Interviewer: What is the target here? Its sequence reads: MSITGNSNGAFATEFKKHLSAKAERTLTVKIGDEVQKQQAIAYTKGVASSYTLILSVPVEISRGKKILLSKKLTASTTVSDITTSQADRLRIGDSYVQLRKALVVKLLRRLNALK
The starting binder, a minibinder of 81 residues, reads: SNIDDRVANQIAILVQKTLSPKKAKKVINNLEKFLRAFRNGDIKKAKKYLKKILKILKDSDDASILEAMDLVFDLLDDLDD

Co-folded model of the target and the binder:
Amino acid sequence: MSITGNSNGAFATEFKKHLSAKAERTLTVKIGDEVQKQQAIAYTKGVASSYTLILSVPVEISRGKKILLSKKLTASTTVSDITTSQADRLRIGDSYVQLRKALVVKLLRRLNALK
Amino acid sequence: SNIDDRVANQIAILVQKTLSPKKAKKVINNLEKFLRAFRNGDIKKAKKYLKKILKILKDSDDASILEAMDLVFDLLDDLDD
Repeated sequence: MSITGNSNGAFATEFKKHLSAKAERTLTVKIGDEVQKQQAIAYTKGVASSYTLILSVPVEISRGKKILLSKKLTASTTVSDITTSQADRLRIGDSYVQLRKALVVKLLRRLNALK
Repeated sequence: SNIDDRVANQIAILVQKTLSPKKAKKVINNLEKFLRAFRNGDIKKAKKYLKKILKILKDSDDASILEAMDLVFDLLDDLDD
């Protein structure tokens, strides 16, 4: 399996953990750049206190020059009672780690069905 | 679940206009089994029926069938959430 595009970023690094020596050799996965978005969904005294955290990664799966799938993979989660504390910044960071792992599962599901 | 029903209906529309009547019927039968399994909370069976649909649809060049496959993957993603 060949990986192109953003092949050394956080998403590609997580994805590579799941590849085996027996992986399909005719598929190419082009990985786009991660997009992280935070959308306020609740406010406490006029200050945002709950968010939807969104992670998106554009992917393209091809065999030779034939494109088999082109999709922006997206996952989201909700975090509540967020302040400016360091503990809450770590909670947000960990949420993006978990969202990234969820997107890798979605990519693997598609690769397994397309091989 | 209203979203899952709408997605299943869109898959049915795409396969009926593109596949032979026999293949379209096979896909629609598996969609009905998927919906029944999902309503009963049987997630393993629901996934099984969606994977059967993927096998019928794979290796197609047709844009509508590729879109139908993408919608099946969206349903599989939802079952894992």

Designer: The target is an LPS-assembly lipoprotein from the bacterial endosymbiont of a deep-sea mussel, *Bathymodiolus septemdierum*, and the sequence may be only one domain of it. Proteins of this family help deliver lipopolysaccharide to the outer membrane.

Interviewer: Which part of it does the binder face?

Designer: A strand carrying Lys66, Leu68, Leu69 and Lys71, and a helix carrying Lys106, Arg109, Arg110, Ala113 and Leu114, with Lys115 in a loop just after. So the target's surface is strongly positive, with a small nonpolar patch. The binder approaches mainly with its fourth helix. Everything said here about structure or binding comes from computed models, not from measurements, so whether any of these designs really binds is unknown.

Interviewer: The first round pairs p.Phe73Gln + p.Leu76Trp, both on helix 4. True or false: the variant is predicted to bind less tightly than the parent sequence?

Designer: In the parent sequence, Phe73 lies against the target's Leu69, Arg109, Arg110 and Ala113, while Leu76 rests on Arg109. True: predicted binding is far weaker, so the parent sequence stays. The model gives no trustworthy placement for either new residue. Gln73 puts a polar group where a nonpolar ring sat, a plausible cause, but Trp76 changes at the same time and the blame can't be divided.

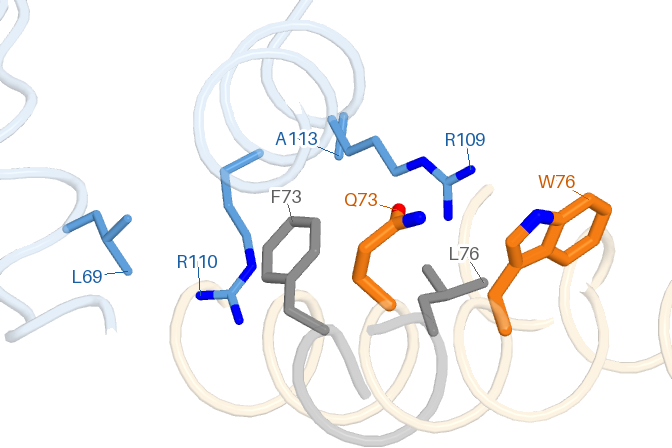
Close-up of p.Phe73Gln + p.Leu76Trp, with the old side chains gray, the new ones orange and the target's Leu69, Arg109, Arg110 and Ala113 blue. These views use one predicted model apiece and draw its polar contacts as dashes; the discussion ignores those that don't recur across predictions.

Interviewer: Next, p.Asp4Asn + p.Phe73Asn, from the same parent. With respect to the target, is this variant predicted to bind more tightly?

Designer: Asp4, on helix 1, has no steady contact with the target; Phe73 has the four just described. No; binding is predicted to be far weaker, and the parent is unchanged. Again the new contacts can't be read with confidence. Asn73 is both smaller and more polar than Phe, which probably suits the nonpolar part of the site poorly, though the pair doesn't isolate it.

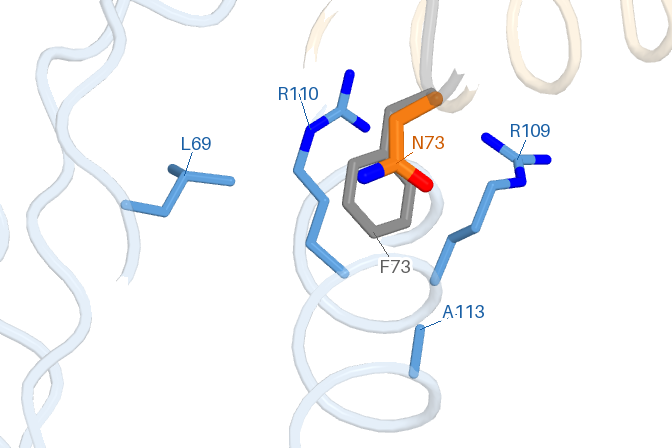
Close-up of p.Phe73Asn, laid onto the earlier design's pose, with the target's Leu69, Arg109, Arg110 and Ala113.

Interviewer: Now p.Phe73Tyr alone. Is predicted binding lost?

Designer: Phe73 starts with the same four neighbors, and Tyr keeps the aromatic ring while adding a hydroxyl. Yes, predicted binding declines, plainly rather than drastically, and the parent sequence is kept. The modelled position of Tyr73 is too uncertain to interpret. Since only this residue changes, the added polar group is the likely problem.

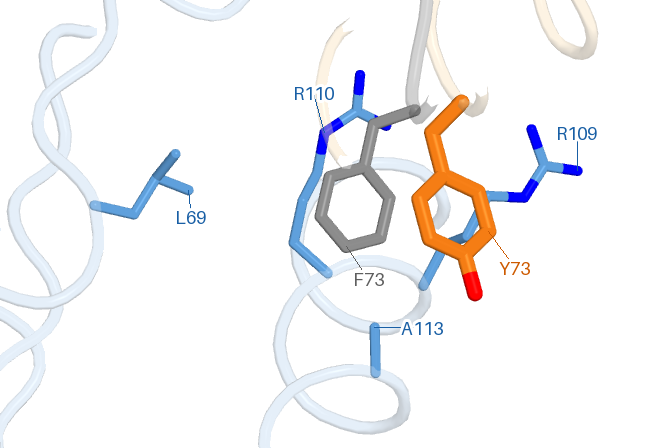
Close-up of p.Phe73Tyr with the target's Leu69, Arg109, Arg110 and Ala113.

Interviewer: The next round joins that mutation to another: p.Phe73Tyr + p.Asp80Ser. True or false: the prediction is for weaker binding than the parent sequence shows?

Designer: Asp80, near the end of helix 4, forms a salt bridge with the target's Arg109. True, and by a large margin in the prediction, so nothing carries forward. No dependable contacts emerge for either residue. Tyr73 alone has a smaller predicted cost, which hints that Asp80 matters too: Ser has no charge to offer Arg109.

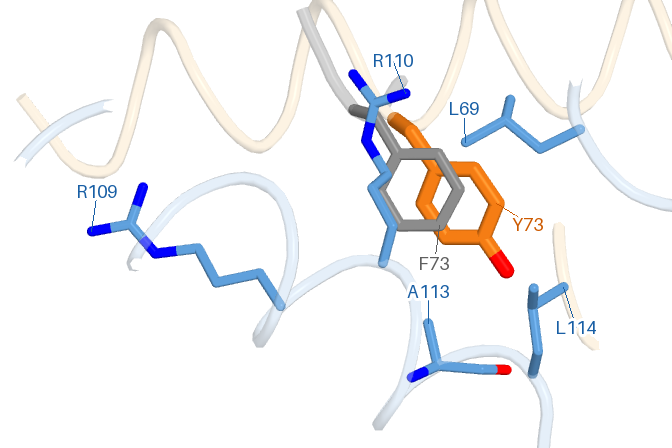
Close-up of p.Phe73Tyr from the paired variant, with the target's Leu69, Arg109, Arg110, Ala113 and Leu114.

Interviewer: Then p.Asp70Thr + p.Leu76Asn. Is it predicted to bind the target more tightly than the parent?

Designer: Asp70 touches the target's Lys71 and forms a salt bridge with it; Leu76 rests on Arg109. No; the prediction is far weaker binding, and the parent stands. The new arrangement is unreliable. Thr removes a negative charge facing a lysine and Asn removes a nonpolar side chain, and either loss could contribute.

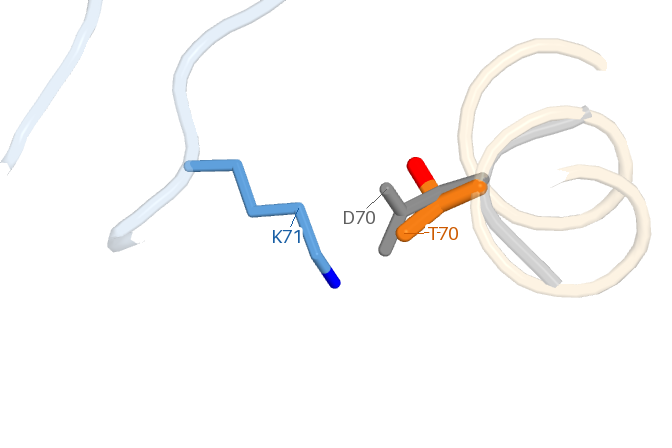
Close-up of p.Asp70Thr, laid onto the earlier design's pose, with the target's Lys71.

Interviewer: Another pair on helix 4: p.Asp70Ser + p.Asp77Val. Is predicted binding lost?

Designer: Asp70 pairs with Lys71 as before. Asp77 touches Lys106 and forms salt bridges with both Arg109 and Arg110. Yes, predicted binding drops sharply, and the parent sequence remains. The model doesn't settle where the new residues go. Two negative charges disappear opposite a positive surface, the likeliest reason, though their shares are unknown.

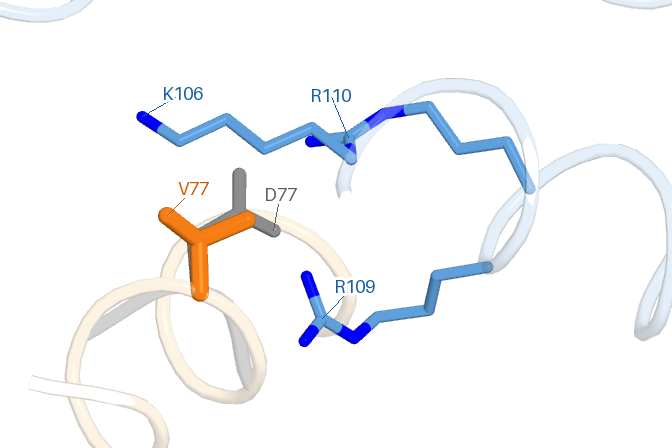
Close-up of p.Asp77Val, laid onto the earlier design's pose, with the target's Lys106, Arg109 and Arg110.

Interviewer: A single mutation next: p.Asp74Asn. True or false: the variant is predicted to bind less tightly?

Designer: Asp74 forms salt bridges with the target's Lys71 and Arg110. False; predicted binding is roughly equal, and without a gain the parent is kept. Asn74 has only marginal contact with those two residues, while the backbone of the binder's Asp59 picks up a hydrogen bond to Lys66. Asp70 and Asp77 already serve Lys71 and Arg110, which may be why this charge can be spared.

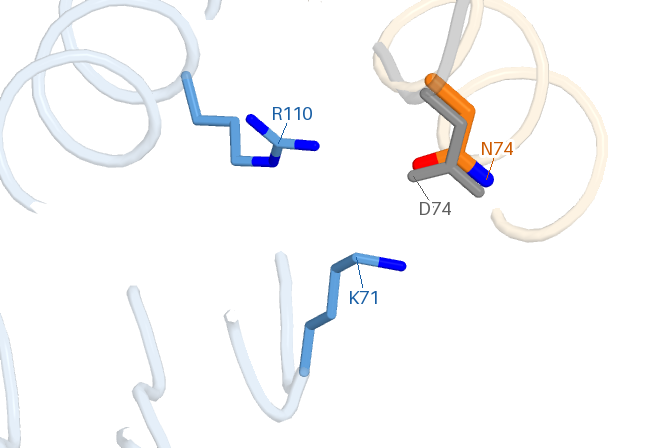
Close-up of p.Asp74Asn with the target's Lys71 and Arg110.

Interviewer: Moving to helix 3, p.Leu54Asp. With respect to the target, is it predicted to bind more tightly?

Designer: Leu54 is only just within reach of Ala113. No; binding is predicted to be far weaker, and the parent sequence is retained. No new contact can be trusted. So slight a contact doesn't explain so large a drop; a charge replacing a nonpolar side chain may disturb more than the interface itself.

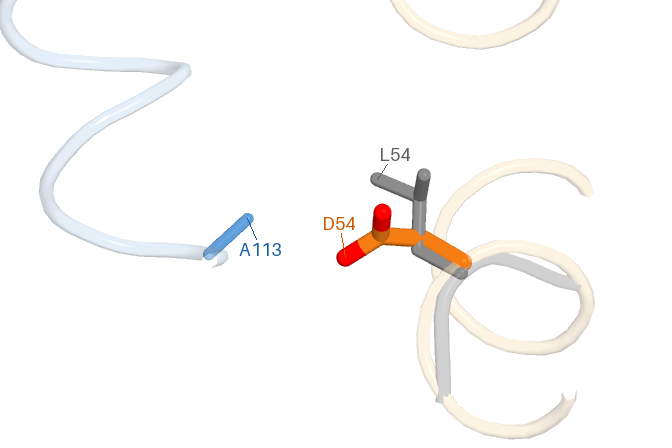
Close-up of p.Leu54Asp, laid onto the earlier design's pose, with the target's Ala113.

Interviewer: Back on helix 4, p.Asp77Leu by itself. Is predicted binding lost?

Designer: Here Asp77 has its contact with Lys106 and its salt bridges to Arg109 and Arg110 to lose. Yes, the predicted decline is large, and the parent doesn't change. Leu77 has no reliable modelled position. With nothing else altered, the missing negative charge is the natural suspect, because Leu can't pair with two arginines.

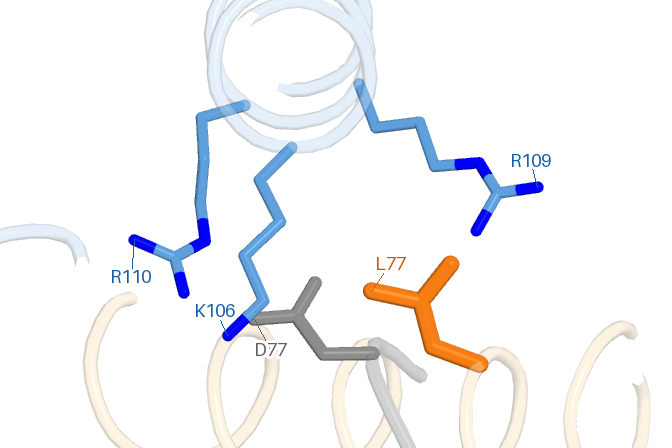
Close-up of p.Asp77Leu with the target's Lys106, Arg109 and Arg110.

Interviewer: Next, p.Leu66Phe + p.Asp77Tyr. True or false: predicted binding is weaker than for the parent sequence?

Designer: Leu66, at the start of the site on helix 4, has slight contact with the target's Leu68, and Asp77 holds the basic residues already named. True, with far weaker binding predicted, so both mutations are dropped. The new contacts are unresolved. Tyr77, like Leu77, lacks the acid's charge, which fits the result, but the effect of Phe66 stays hidden.

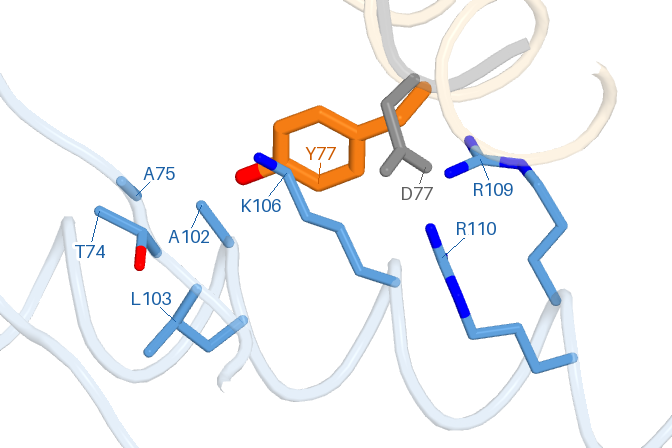
Close-up of p.Asp77Tyr, laid onto the earlier design's pose, with the target's Thr74, Ala75, Ala102, Leu103, Lys106, Arg109 and Arg110.

Interviewer: Then p.Phe73Gly + p.Asp74Gln. Is this variant predicted to bind more tightly?

Designer: Phe73 covers Leu69, Arg109, Arg110 and Ala113; Asp74 bridges Lys71 and Arg110. No; predicted binding is far weaker, and the parent sequence holds. Neither new residue can be placed confidently. Gly73 removes the nonpolar side chain altogether, a likely contributor, though Gln74 can't be cleared.

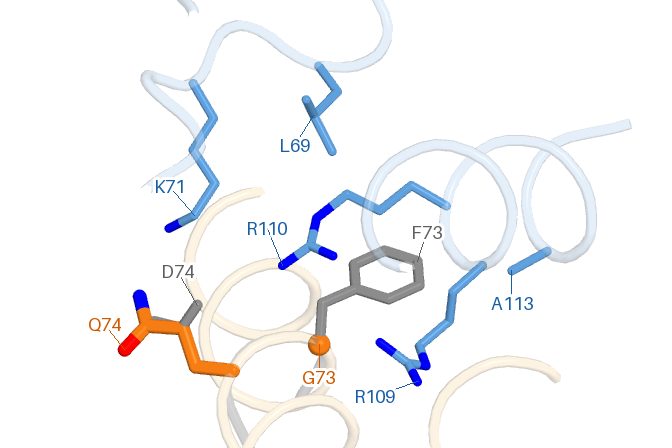
Close-up of p.Phe73Gly + p.Asp74Gln, laid onto the earlier design's pose, with the target's Leu69, Lys71, Arg109, Arg110 and Ala113.

Interviewer: In the loop before helix 4, p.Asp61Gly. Is predicted binding lost?

Designer: Asp61 touches the target's Lys66 and forms a salt bridge with it. No, it's essentially preserved in the prediction, and the parent stays as it is. Gly61 makes no steady contact with the target. That suggests the charge pair with Lys66 adds little here.

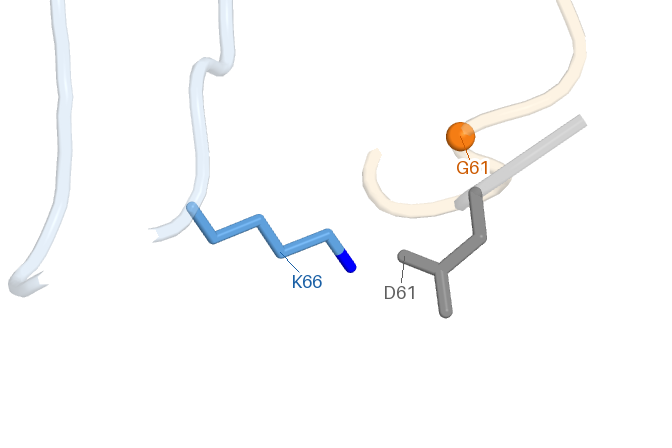
Close-up of p.Asp61Gly with the target's Lys66.

Interviewer: Position 73 again, now p.Phe73Leu. True or false: it is predicted to bind less tightly than the parent sequence?

Designer: Phe73 still has its four neighbors, Leu69, Arg109, Arg110 and Ala113. False; it is predicted to bind far more tightly, and it becomes the new parent. Leu73 keeps Arg109, Arg110 and Ala113 but gives up Leu69. Around it, the binder's Leu66 now rests on Leu68, Met69 on Ala113, and Asp70 on Leu69. A smaller side chain that is still nonpolar may let these neighbors sit closer.

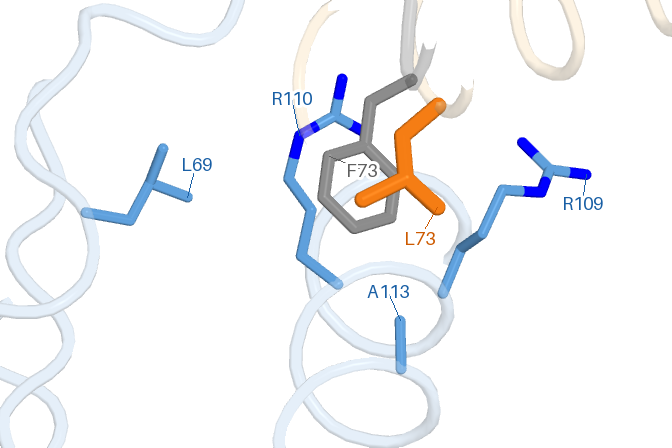
Close-up of p.Phe73Leu with the target's Leu69, Arg109, Arg110 and Ala113.

Interviewer: On that Leu73 parent, p.Asp4Asn + p.Leu76Ile. With respect to the target, is it predicted to bind more tightly?

Designer: Asp4 has no steady contact with the target, and Leu76 lies on Arg109. Yes, tighter binding is predicted, a plain gain, and both mutations join the parent sequence. Asn4 still touches nothing steadily, and Ile76 keeps the Arg109 contact. The contacts therefore don't explain the gain, and neither mutation can claim it alone.

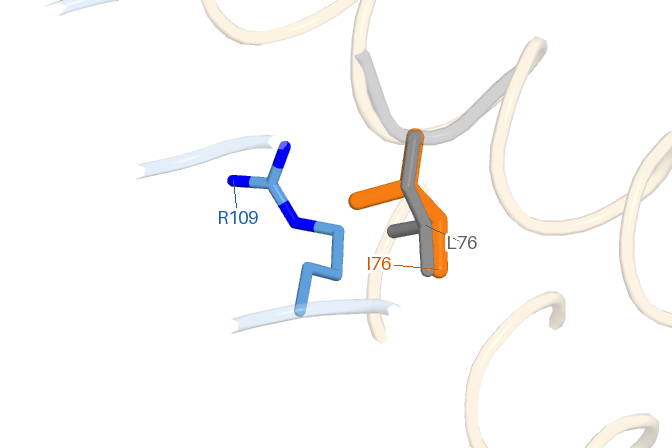
Close-up of p.Leu76Ile with the target's Arg109.

Interviewer: With those included, p.Asn29Lys + p.Ala37Tyr on helix 2. Is predicted binding lost?

Designer: Neither Asn29 nor Ala37 has a steady contact with the target. No, predicted binding is about the same, so the parent isn't updated. Lys29 and Tyr37 make no steady contact either, which fits the lack of effect.

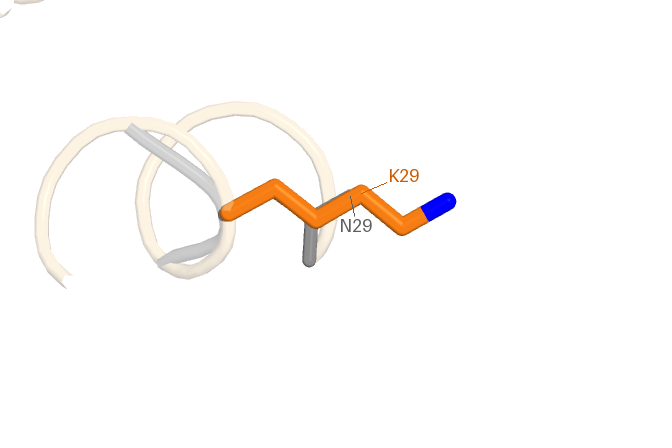
Close-up of p.Asn29Lys, where no target residue is close enough to be drawn.

Interviewer: Now p.Leu66Val. True or false: the variant is predicted to bind less tightly?

Designer: In this parent, Leu66 rests on the target's Leu68. True; binding is predicted to be far weaker, and Leu66 is kept. Val66 touches Leu114 instead. Asp61 loses Lys66, Leu73 loses Ala113, and the binder's Lys47 ends up near Arg109, positive beside positive. New links from Asp59 to Ala113, backbone to backbone, and from Asp81 to Lys106, a salt bridge, don't make up for it in the prediction. The shorter Val probably fills the nonpolar patch less well.

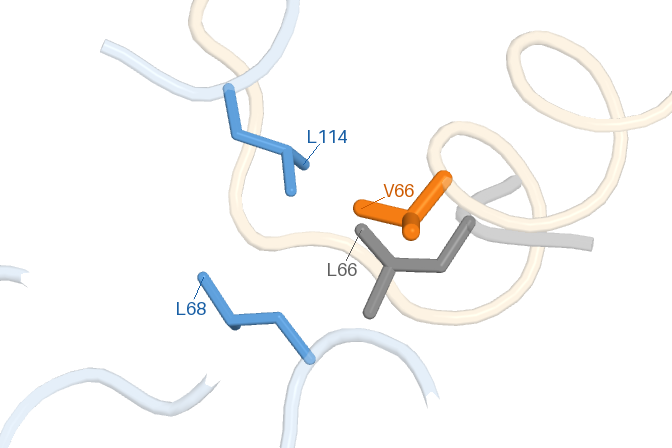
Close-up of p.Leu66Val with the target's Leu68 and Leu114.

Interviewer: And p.Gln10Lys + p.Asn29Lys, from the same parent. Is it predicted to bind more tightly?

Designer: Gln10, on helix 1, and Asn29 both lack steady contact with the target. No, predicted binding is essentially unchanged, and the parent sequence stays. The two lysines also stay out of steady contact, which fits so small an effect.

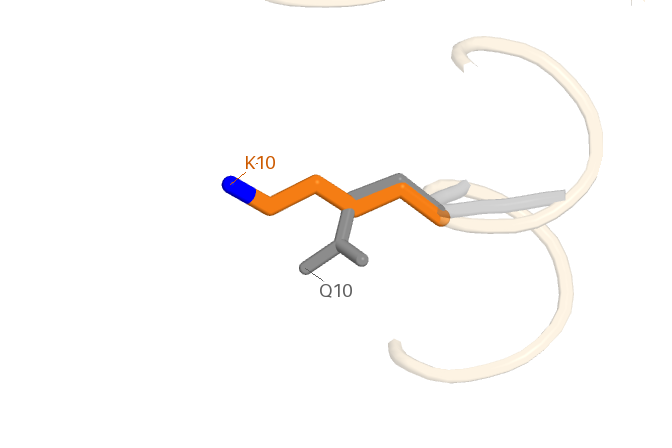
Close-up of p.Gln10Lys, where no target residue is close enough to be drawn.

Interviewer: Which design stands as the overall best?

Designer: The one carrying p.Asp4Asn + p.Phe73Leu + p.Leu76Ile, predicted to bind far more tightly than the starting design. Its sequence reads: SNINDRVANQIAILVQKTLSPKKAKKVINNLEKFLRAFRNGDIKKAKKYLKKILKILKDSDDASILEAMDLVLDLIDDLDD

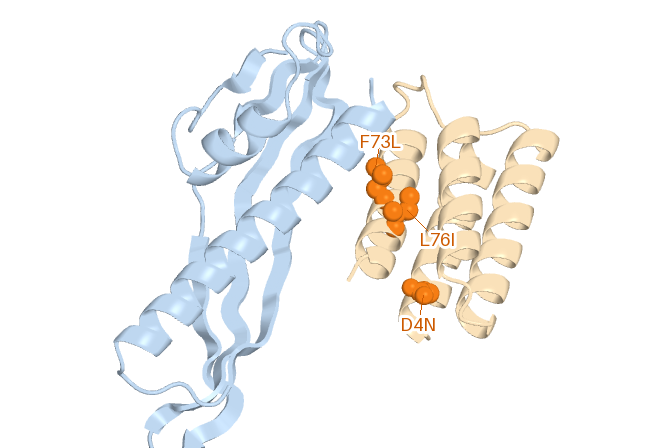
The whole final complex, with the target pale blue, the binder pale orange and the side chains that differ from the start shown as orange spheres.

Interviewer: What, then, does this target want from a binder?

Designer: The predictions favor a helix with acids facing the target's basic residues and compact nonpolar side chains filling the gaps. Asp77 is the clearest acid to keep: Leu alone carries a large predicted cost there, and Val and Tyr appear only in pairs that do badly. Asp70 and Asp80 probably matter too, facing Lys71 and Arg109, but they are tested only alongside other mutations. Asp74 and Asp61 look more forgiving, since Asn at 74 and Gly at 61 each change little on their own.

Position 73 favors Leu. Tyr alone is predicted to be worse than Phe, and Gln, Asn and Gly all appear in pairs with far weaker predicted binding, so polar groups or an absent side chain are best avoided. Position 66 favors Leu over Val, to meet Leu68. Position 76 accepts Leu or Ile against Arg109, while Trp and Asn there remain doubtful because their partners also changed. Leu54 is best not swapped for an acid, even though its own contact is slight. Changes at positions 10, 29 and 37, away from the target, bring no predicted benefit in the pairs tried.